Binder design against the copper chaperone PCu(A)C from Sulfuriflexus

Target sequence: MNRPFIFLALLANLLFSPLSRASELSIEDAWIREAPPVSKVQAAYMLIHNRSSDDIAITSASSPLFTRIEFHRTEMTNGLMRMLQEDTLTIPAKGEKHLQPDGTHMMLFNPQRPLKAGDKVPVTLRLGEHGNFAFEVTVKKAGDEAHHPHQHH

Starting minibinder: QEEDESESSLEIEFSFEEFLDFLKEQNFGDAENPEKKVVVFEEILNDFFRQKFKENGDEDITEEEREDIIFMFAFEFYEQFYDELEELIEDQ

A model of the two together, with the target as the first chain:
């Protein structure tokens, strides 16, 4: 097999890469509230941007510091509260999704060790056929002003 | 009513008004620091959601699963109403 033929085949594969959509995600202001050491669960909050022209489905999330991660949504309607678990989190094309306490968020189960303010938590998102996206989440002190998403509206 | 195929629900309904009435009957104890008061609040929230889950519970789950669900609802409520509950803690 000639070198030019191998190079062309490799180039064609690069042009048809579903992983390009993973590079179109970005995470802003990802944080976890510091919790007492005995806590069985924590939650992560963030702003997820999708710069691609397609909706991106996040089918799962994982971290070596927790046994599992789930997507949850809380709803308050007419004085009633509901909690729903979502199997897939979809980020609209050219749009964004806020993960926040009064809406959609990540639930992080069974921390493998106590987490302290300032700790960094690695998280990997699975995008189905579009590959994986990894980022870090910062543990913040309870009452940290950064957890007030309405400050910049 | 068709379920959303991308969604798996775990639902317990309650009113915030019911929760506030429940709080009026509770003793917040002698917790002297914020972390101890948070633990007392977590126990009160667990008791509230345990009561609500009995009213709406699924009989096909184990007691361990039931307690985990109750804990998750208590946790979700605490995170969502963190600022409001923090003010209640400070006023005690």
């Amino acid at each position: 097999m000639n070198r030019p033929f191998i190079f062309l085949a490799l180039l064609a594969n690069l042009l048809f890469s579903p992983l390009s959509r993973a590079s179109e995600l970005s995470i802003e202001d990802a944080w976890i509230r510091e919790a007492p050491p005995v806590s069985k669960v924590q939650a992560a909050y963030m702003l997820i941007h999708n710069r691609s022209s397609d909706d991106i489905a996040i089918t799962s999330a994982s971290s070596p510091l927790f046994t599992r991660i789930e997507f949850h949504r809380t709803e308050m309607t007419n004085g009633l509260m509901r909690m729903l678990q979502e199997d897939t989190l979809t980020i609209p094309a050219k749009g964004e999704k806020h993960l926040q306490p009064d809406g959609t968020h990540m639930m992080l189960f069974n921390p493998q060790r106590p987490l302290k303010a300032g700790d960094k938590v690695p998280v990997t998102l699975r995008l189905g056929e579009h590959g994986n996206f990894a980022f870090e989440v910062t543990v913040k002190k309870a009452g940290d002003e950064a957890h007030h998403p309405h400050q910049h509206h | 009513q068709e379920e959303d195929e991308s969604e798996s629900s775990l639902e317990i309904e309650f009113s915030f008004e019911e929760f506030l009435d429940f709080l009026k009957e509770q003793n917040f104890g002698d917790a002297e620091n914020p972390e101890k008061k948070v633990v007392v609040f977590e126990e009160i929230l667990n008791d509230f959601f345990r009561q609500k889950f009995k009213e709406n519970g699924d009989e096909d789950i184990t007691e361990e699963e039931r307690e985990d669900i109750i804990f998750m609802f208590a946790f979700e409520f605490y995170e969502q109403f963190y600022d409001e509950l923090e003010e209640l803690i400070e006023d005690q």

All structures and outcomes here are computed, with each change's effect inferred from a modelled complex rather than measured.

1. The first mutant is S15N+E79L+F81A. In the binder's third helix, E79 forms a salt bridge with target R33 and a hydrogen bond to target Y45, while F81 rests against target M76. Loop residue S15 has no lasting contact. This variant is predicted to bind far worse than the starting design, and no reliable complex emerges. Losing both a charge pair and an aromatic contact is the likely cause.

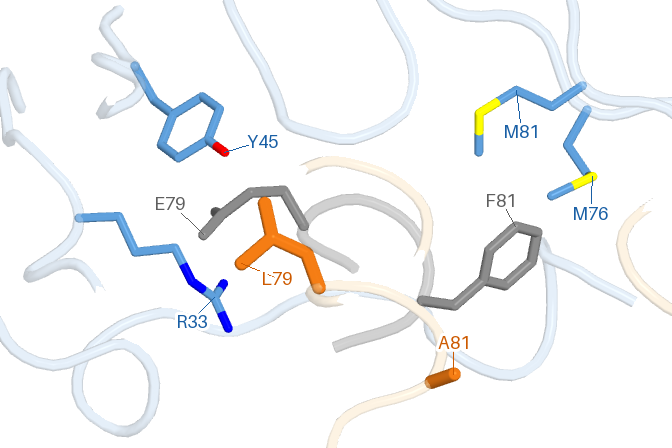
E79L and F81A with target R33, Y45, M76 and M81, showing old side chains in gray, new ones in orange and target residues in blue. The close-ups each come from a single predicted structure, whose polar contacts are dashed; a bond that most other predictions lack is treated as absent in the text.

2. The binder is altered by S8T+L10V+E13Q. Loop residue S8 makes a backbone hydrogen bond with target Q85. In the first strand, L10 contacts target M83 and E13 grazes target L80. The predicted grip tightens, and this becomes the working design. T8 keeps its backbone bond, V10 gains one to M83, and Q13 bonds to the backbone of target N78 and G79, although binder E76 loses its bond to target H72. Valine and threonine favor extended backbones, which may help the two proteins pair strand to strand.

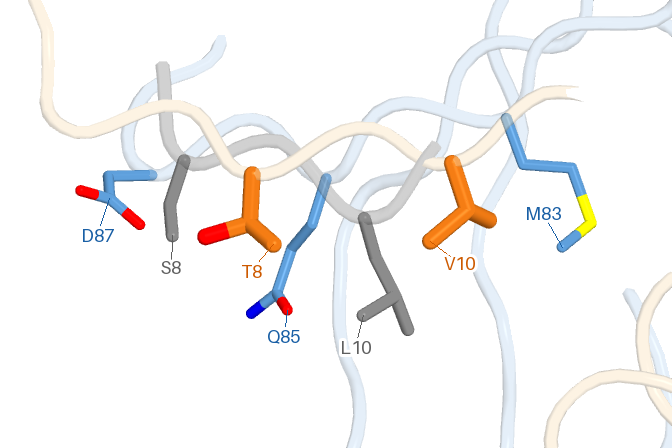
L10V and S8T with target M83, Q85 and D87.

3. Next comes E11R+E42K+F71L. Strand residue E11 contacts target L80 and forms a salt bridge with target R82. E42, in the second helix, skims target P36 and S39, and F71, in the third, lies against target K40 and V41. Due to these changes, the modelled interaction is badly undermined. The strand slips, so binder I12 pairs with target M83 instead of M81, and R11 reaches target E70. L71 loses hold of the target. Repulsion between R11 and R82 may drive the shift.

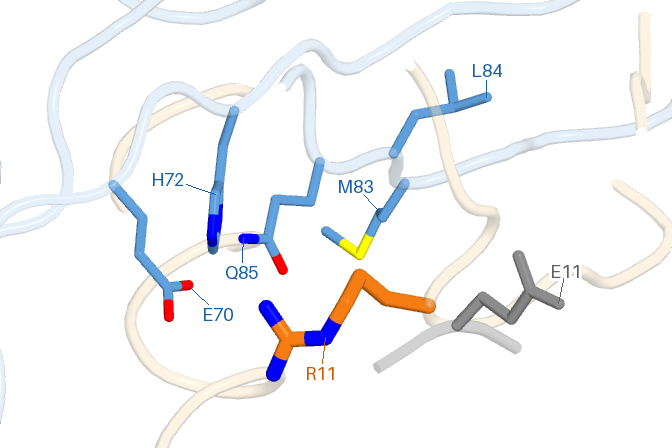
E11R with target E70, H72, M83, L84 and Q85, the old binder superimposed on the new pose.

4. F73H+Y82L changes the third helix, where F73 lies against target M81 and M83, and Y82 against target R33 and A142. The mutant is predicted to bind worse than the working design. H73 retains only M83, and L82 hardly reaches R33. A polar ring probably suits the methionines less well, while leucine lacks a flat face to lay against arginine.

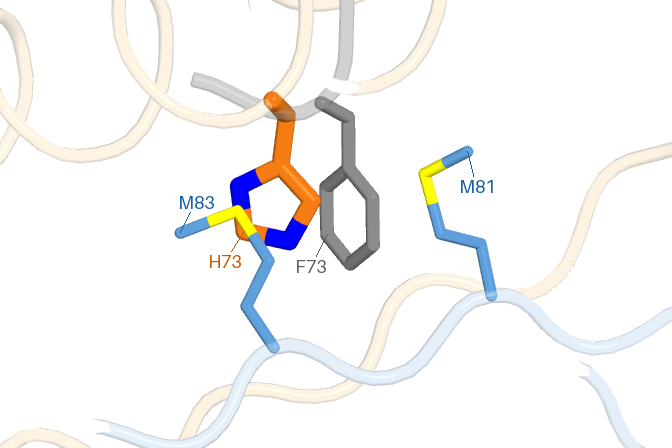
F73H with target M81 and M83.

5. In S9I+F73G+Q80N, strand residue S9 starts out against target R82 and L84, F73 against the same methionines, and third-helix Q80 against target D102. The computed grip loosens. I9 contacts target H72 and M83 through Q85 as the strand pairing rearranges, and N80 bonds to the backbone of target P101. G73 hardly meets the methionines, and binder F77 also loses M81. Glycine plausibly both strips hydrophobic cover and weakens the helix.

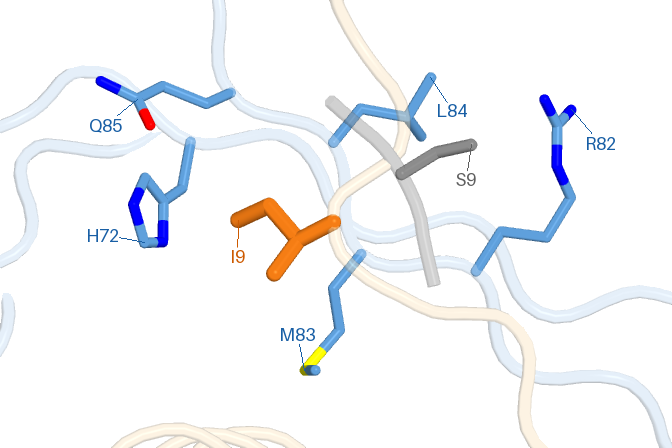
S9I with target H72, R82, M83, L84 and Q85.

6. Q1A+S6G+I12L alters the binder's N-terminal stretch. Q1 has no regular partner, loop residue S6 hydrogen-bonds to target D87, and strand residue I12 pairs with the backbone of target M81. The predicted interaction is essentially undisturbed, and the working design stays. G6 gives up the D87 bond, which therefore seems dispensable. L12 keeps its pairing, as expected of a bond made through the backbone.

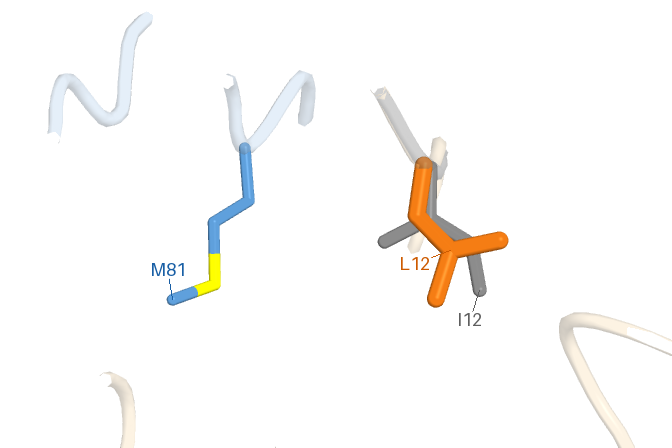
I12L with target M81.

7. F73Y+E79K+D83A lies entirely in the third helix. F73 covers target M81 and M83, E79 engages target R33 and Y45, and D83 makes no persistent contact. Predicted binding is far worse, and the complex cannot be modelled with confidence. The charge reversal is the leading suspect, since lysine would face the positive R33, though the hydroxyl added at 73 may contribute.

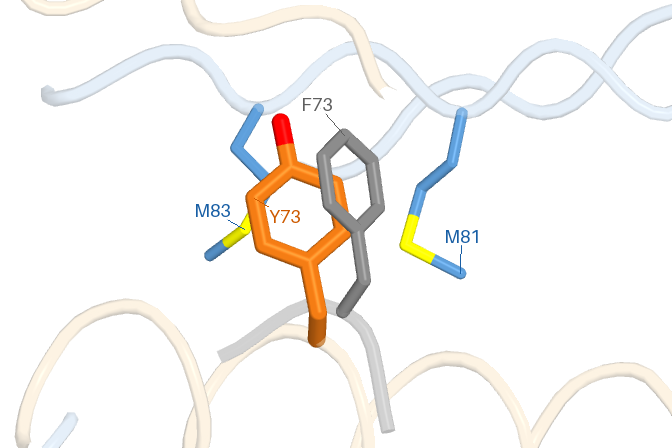
F73Y with target M81 and M83.

8. S6R+F75L replaces the serine bonded to target D87 and a third-helix phenylalanine that contacts target V41, Q42, A43 and M107. The modelled grip tightens, and both changes enter the working design. L75 keeps those partners and adds target V38, while R6 only brushes D87. Binder E42 also gains a hydrogen bond to target S39. The smaller leucine may let the helices settle more snugly, though it is not tested alone.

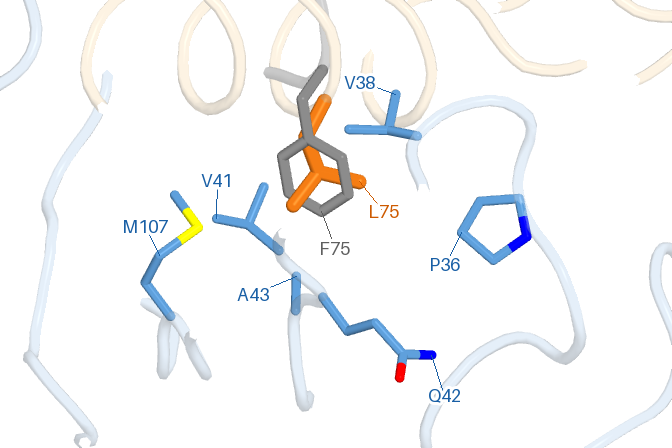
F75L with target P36, V38, V41, Q42, A43 and M107.

9. The next mutant is E42L+E79Q+Q80I. Binder E42 now lies along target P37, V38 and S39, bonding to the serine. E79 holds target R33 and Y45, and Q80 lightly meets target T74, M76, P101 and D102. The changes severely undermine the predicted interaction. L42 contacts only target P36, and I80 sits against P101 and D102. Q79 still hydrogen-bonds to R33 but cannot form a salt bridge, suggesting that the charge itself matters, although the lost S39 bonds could also contribute.

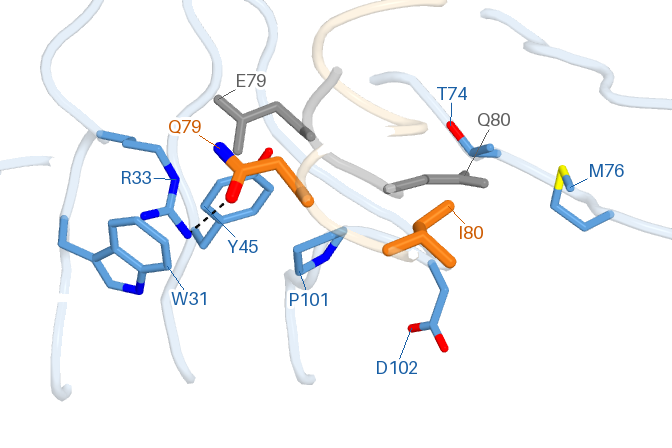
E79Q and Q80I with target W31, R33, Y45, T74, M76, P101 and D102.

10. E42L+F81D replaces the glutamate bonded to target S39 and the ring resting on target M76. This variant is expected to bind far worse. Neither new side chain holds a contact, the binder shifts, and its strand slips so that I12 pairs with target M83. Aspartate is a poor partner for methionine, but with E79 intact, this result also keeps E42L under suspicion for mutant 9.

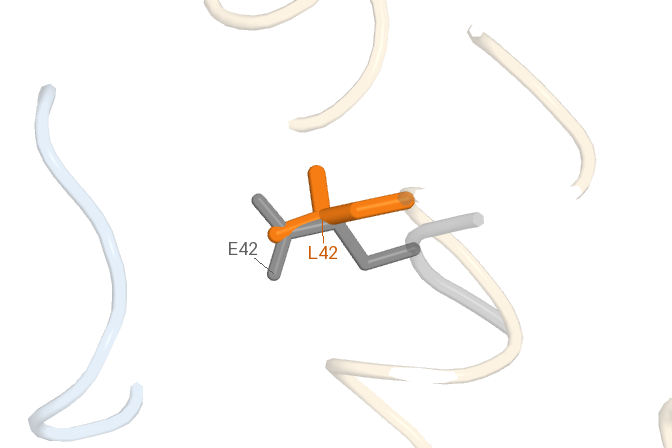
E42L with the old binder superimposed on the new pose and no target residue near enough to draw.

11. The binder is altered by E11D+E76N+Q80V. E11 contacts target L80 and R82. Third-helix E76 bonds to target T74 and H105 and lies against M81, M83 and M107, while Q80 has only glancing contacts. The predicted grip tightens, making this the working design. D11 forms a salt bridge with R82. N76 keeps T74 and trades H105 for the backbone of target P101, and V80 nestles against P101 and D102. A neutral amide may be easier to bury among methionines than a carboxylate. Mutant 9's isoleucine made the same contacts as V80, so these alone guarantee no gain.

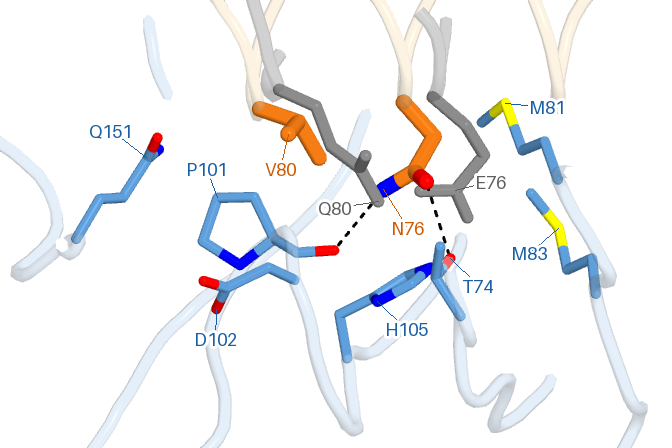
E76N and Q80V with target T74, M81, M83, P101, D102, H105 and Q151.

12. F71D+E84N changes two third-helix residues: F71, against target K40 and V41, and E84, which has no stable contact. The modelled interaction is heavily undermined. D71 scarcely reaches either partner, despite the lysine's opposite charge, and N84 remains uninvolved. The site apparently needs nonpolar bulk against the valine and the lysine's hydrocarbon chain.

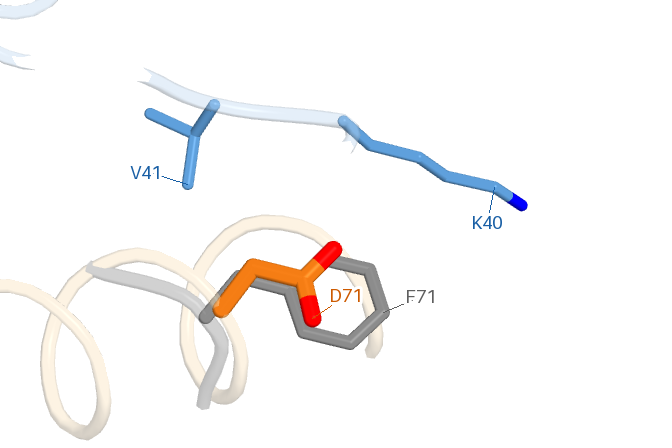
F71D with target K40 and V41.

13. Q1M+S9F+F71Q replaces the unengaged Q1, the serine beside target L84, and the ring on target K40 and V41. The mutant is predicted to bind worse. M1 stays free, F9 adds target R82, and Q71 keeps K40 but loses V41. Binder Q13 also loses its bond to target N78. Reduced hydrophobic contact at 71 is a reasonable explanation, though F9 may share responsibility.

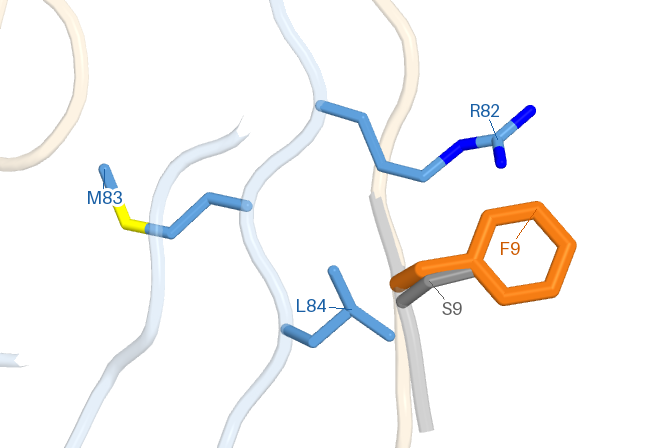
S9F with target R82, M83 and L84.

14. Q1M+S9F+F73Y repeats the first two changes, now with a hydroxyl added to the ring covering target M81 and M83. The computed grip loosens. Y73 retains both methionines, and F9 spreads across target H72 and M83 through Q85, but binder V10 loses its backbone bond to M83. Bulk at 9 may disturb the strand pairing, as isoleucine seemed to in mutant 5.

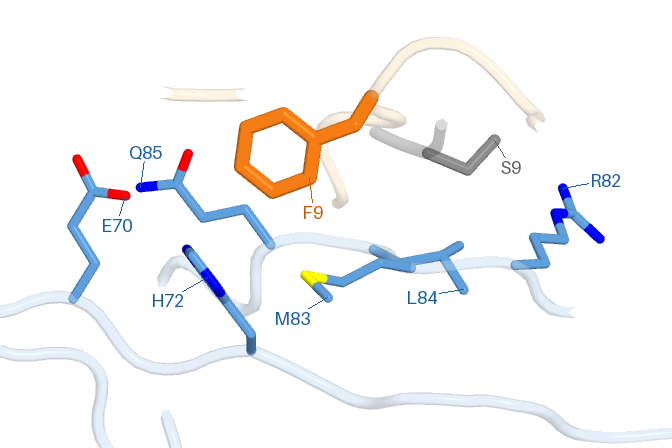
S9F with target E70, H72, R82, M83, L84 and Q85.

15. In S9F+Y82M+E86L, the outgoing S9 touches target L84, while Y82 lies against target R33 and bonds to the backbone of target G143. E86, in the third helix, has no steady partner. The predicted interaction is greatly undermined. The binder shifts and Q13 loses its bonds to target N78 and G79. F9 contacts R82 and L84, L86 stays free, and M82 meets only target A146. Methionine probably cannot replace the tyrosine's ring and hydroxyl.

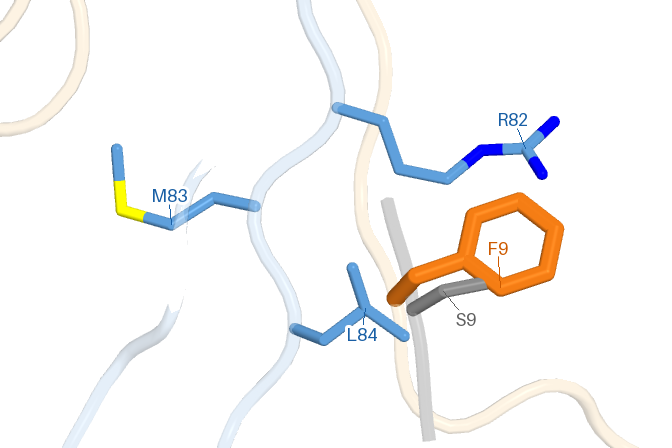
S9F with target R82, M83 and L84.

16. E35D+F71V+Y82S shortens an unengaged second-helix glutamate, the ring on target K40 and V41, and the tyrosine engaging target R33 and G143. Predicted binding is far worse. D35 remains free, V71 keeps only V41, and S82 merely grazes target E145. Both smaller side chains seem unable to span the gaps the aromatic rings filled.

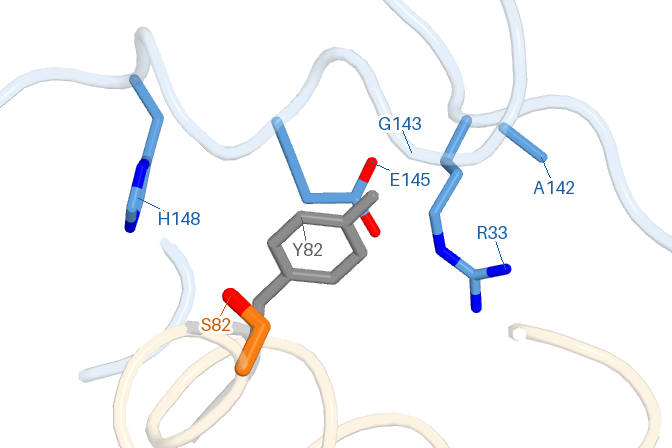
Y82S with target R33, A142, G143, E145 and H148.

The best design overall is mutant 11, which carries S6R+S8T+L10V+E11D+E13Q+F75L+E76N+Q80V. It has a confidently modelled interface and is predicted to bind far better than the start.

Final sequence: QEEDERETSVDIQFSFEEFLDFLKEQNFGDAENPEKKVVVFEEILNDFFRQKFKENGDEDITEEEREDIIFMFALNFYEVFYDELEELIEDQ

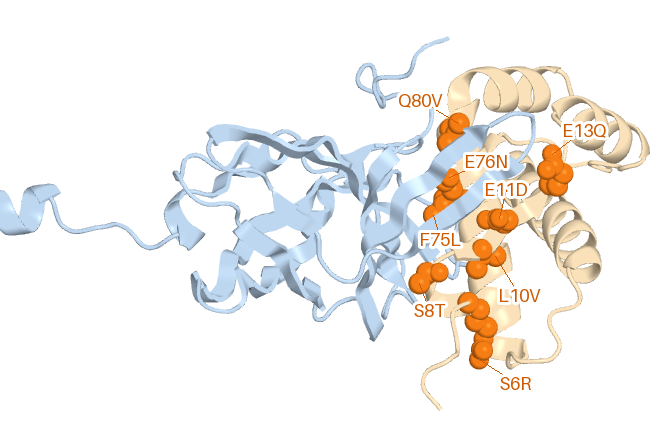
The final complex, with the target in pale blue, the binder in pale orange and side chains that differ from the start as orange spheres.

The predictions favor a binder strand paired with the backbone of target G79, M81 and M83. The preferred strand has valine at 10, an acid at 11 facing target R82, glutamine at 13 bonding to the adjoining target loop, and a small residue at 9.

Alongside it, they favor a helix that covers the target's hydrophobic surface. Binder M72, F73, F77 and F81 lie over the patch formed by target M76, M81 and M83, while F71 and L75 flank target V41. Neutral N76 bonds to target T74 and P101, with compact V80 nearby. Binder E79 and Y82 engage target R33 with a negative charge and an aromatic ring, and E42 in the second helix bonds to target S39.

The models argue against removing the acids at 42 and 79, putting a positive charge at 11, enlarging residue 9, or replacing the aromatics at 71, 73, 81 and 82. Every mutant combines changes, so these preferences are inferred from recurring patterns, and none is established for a single change alone.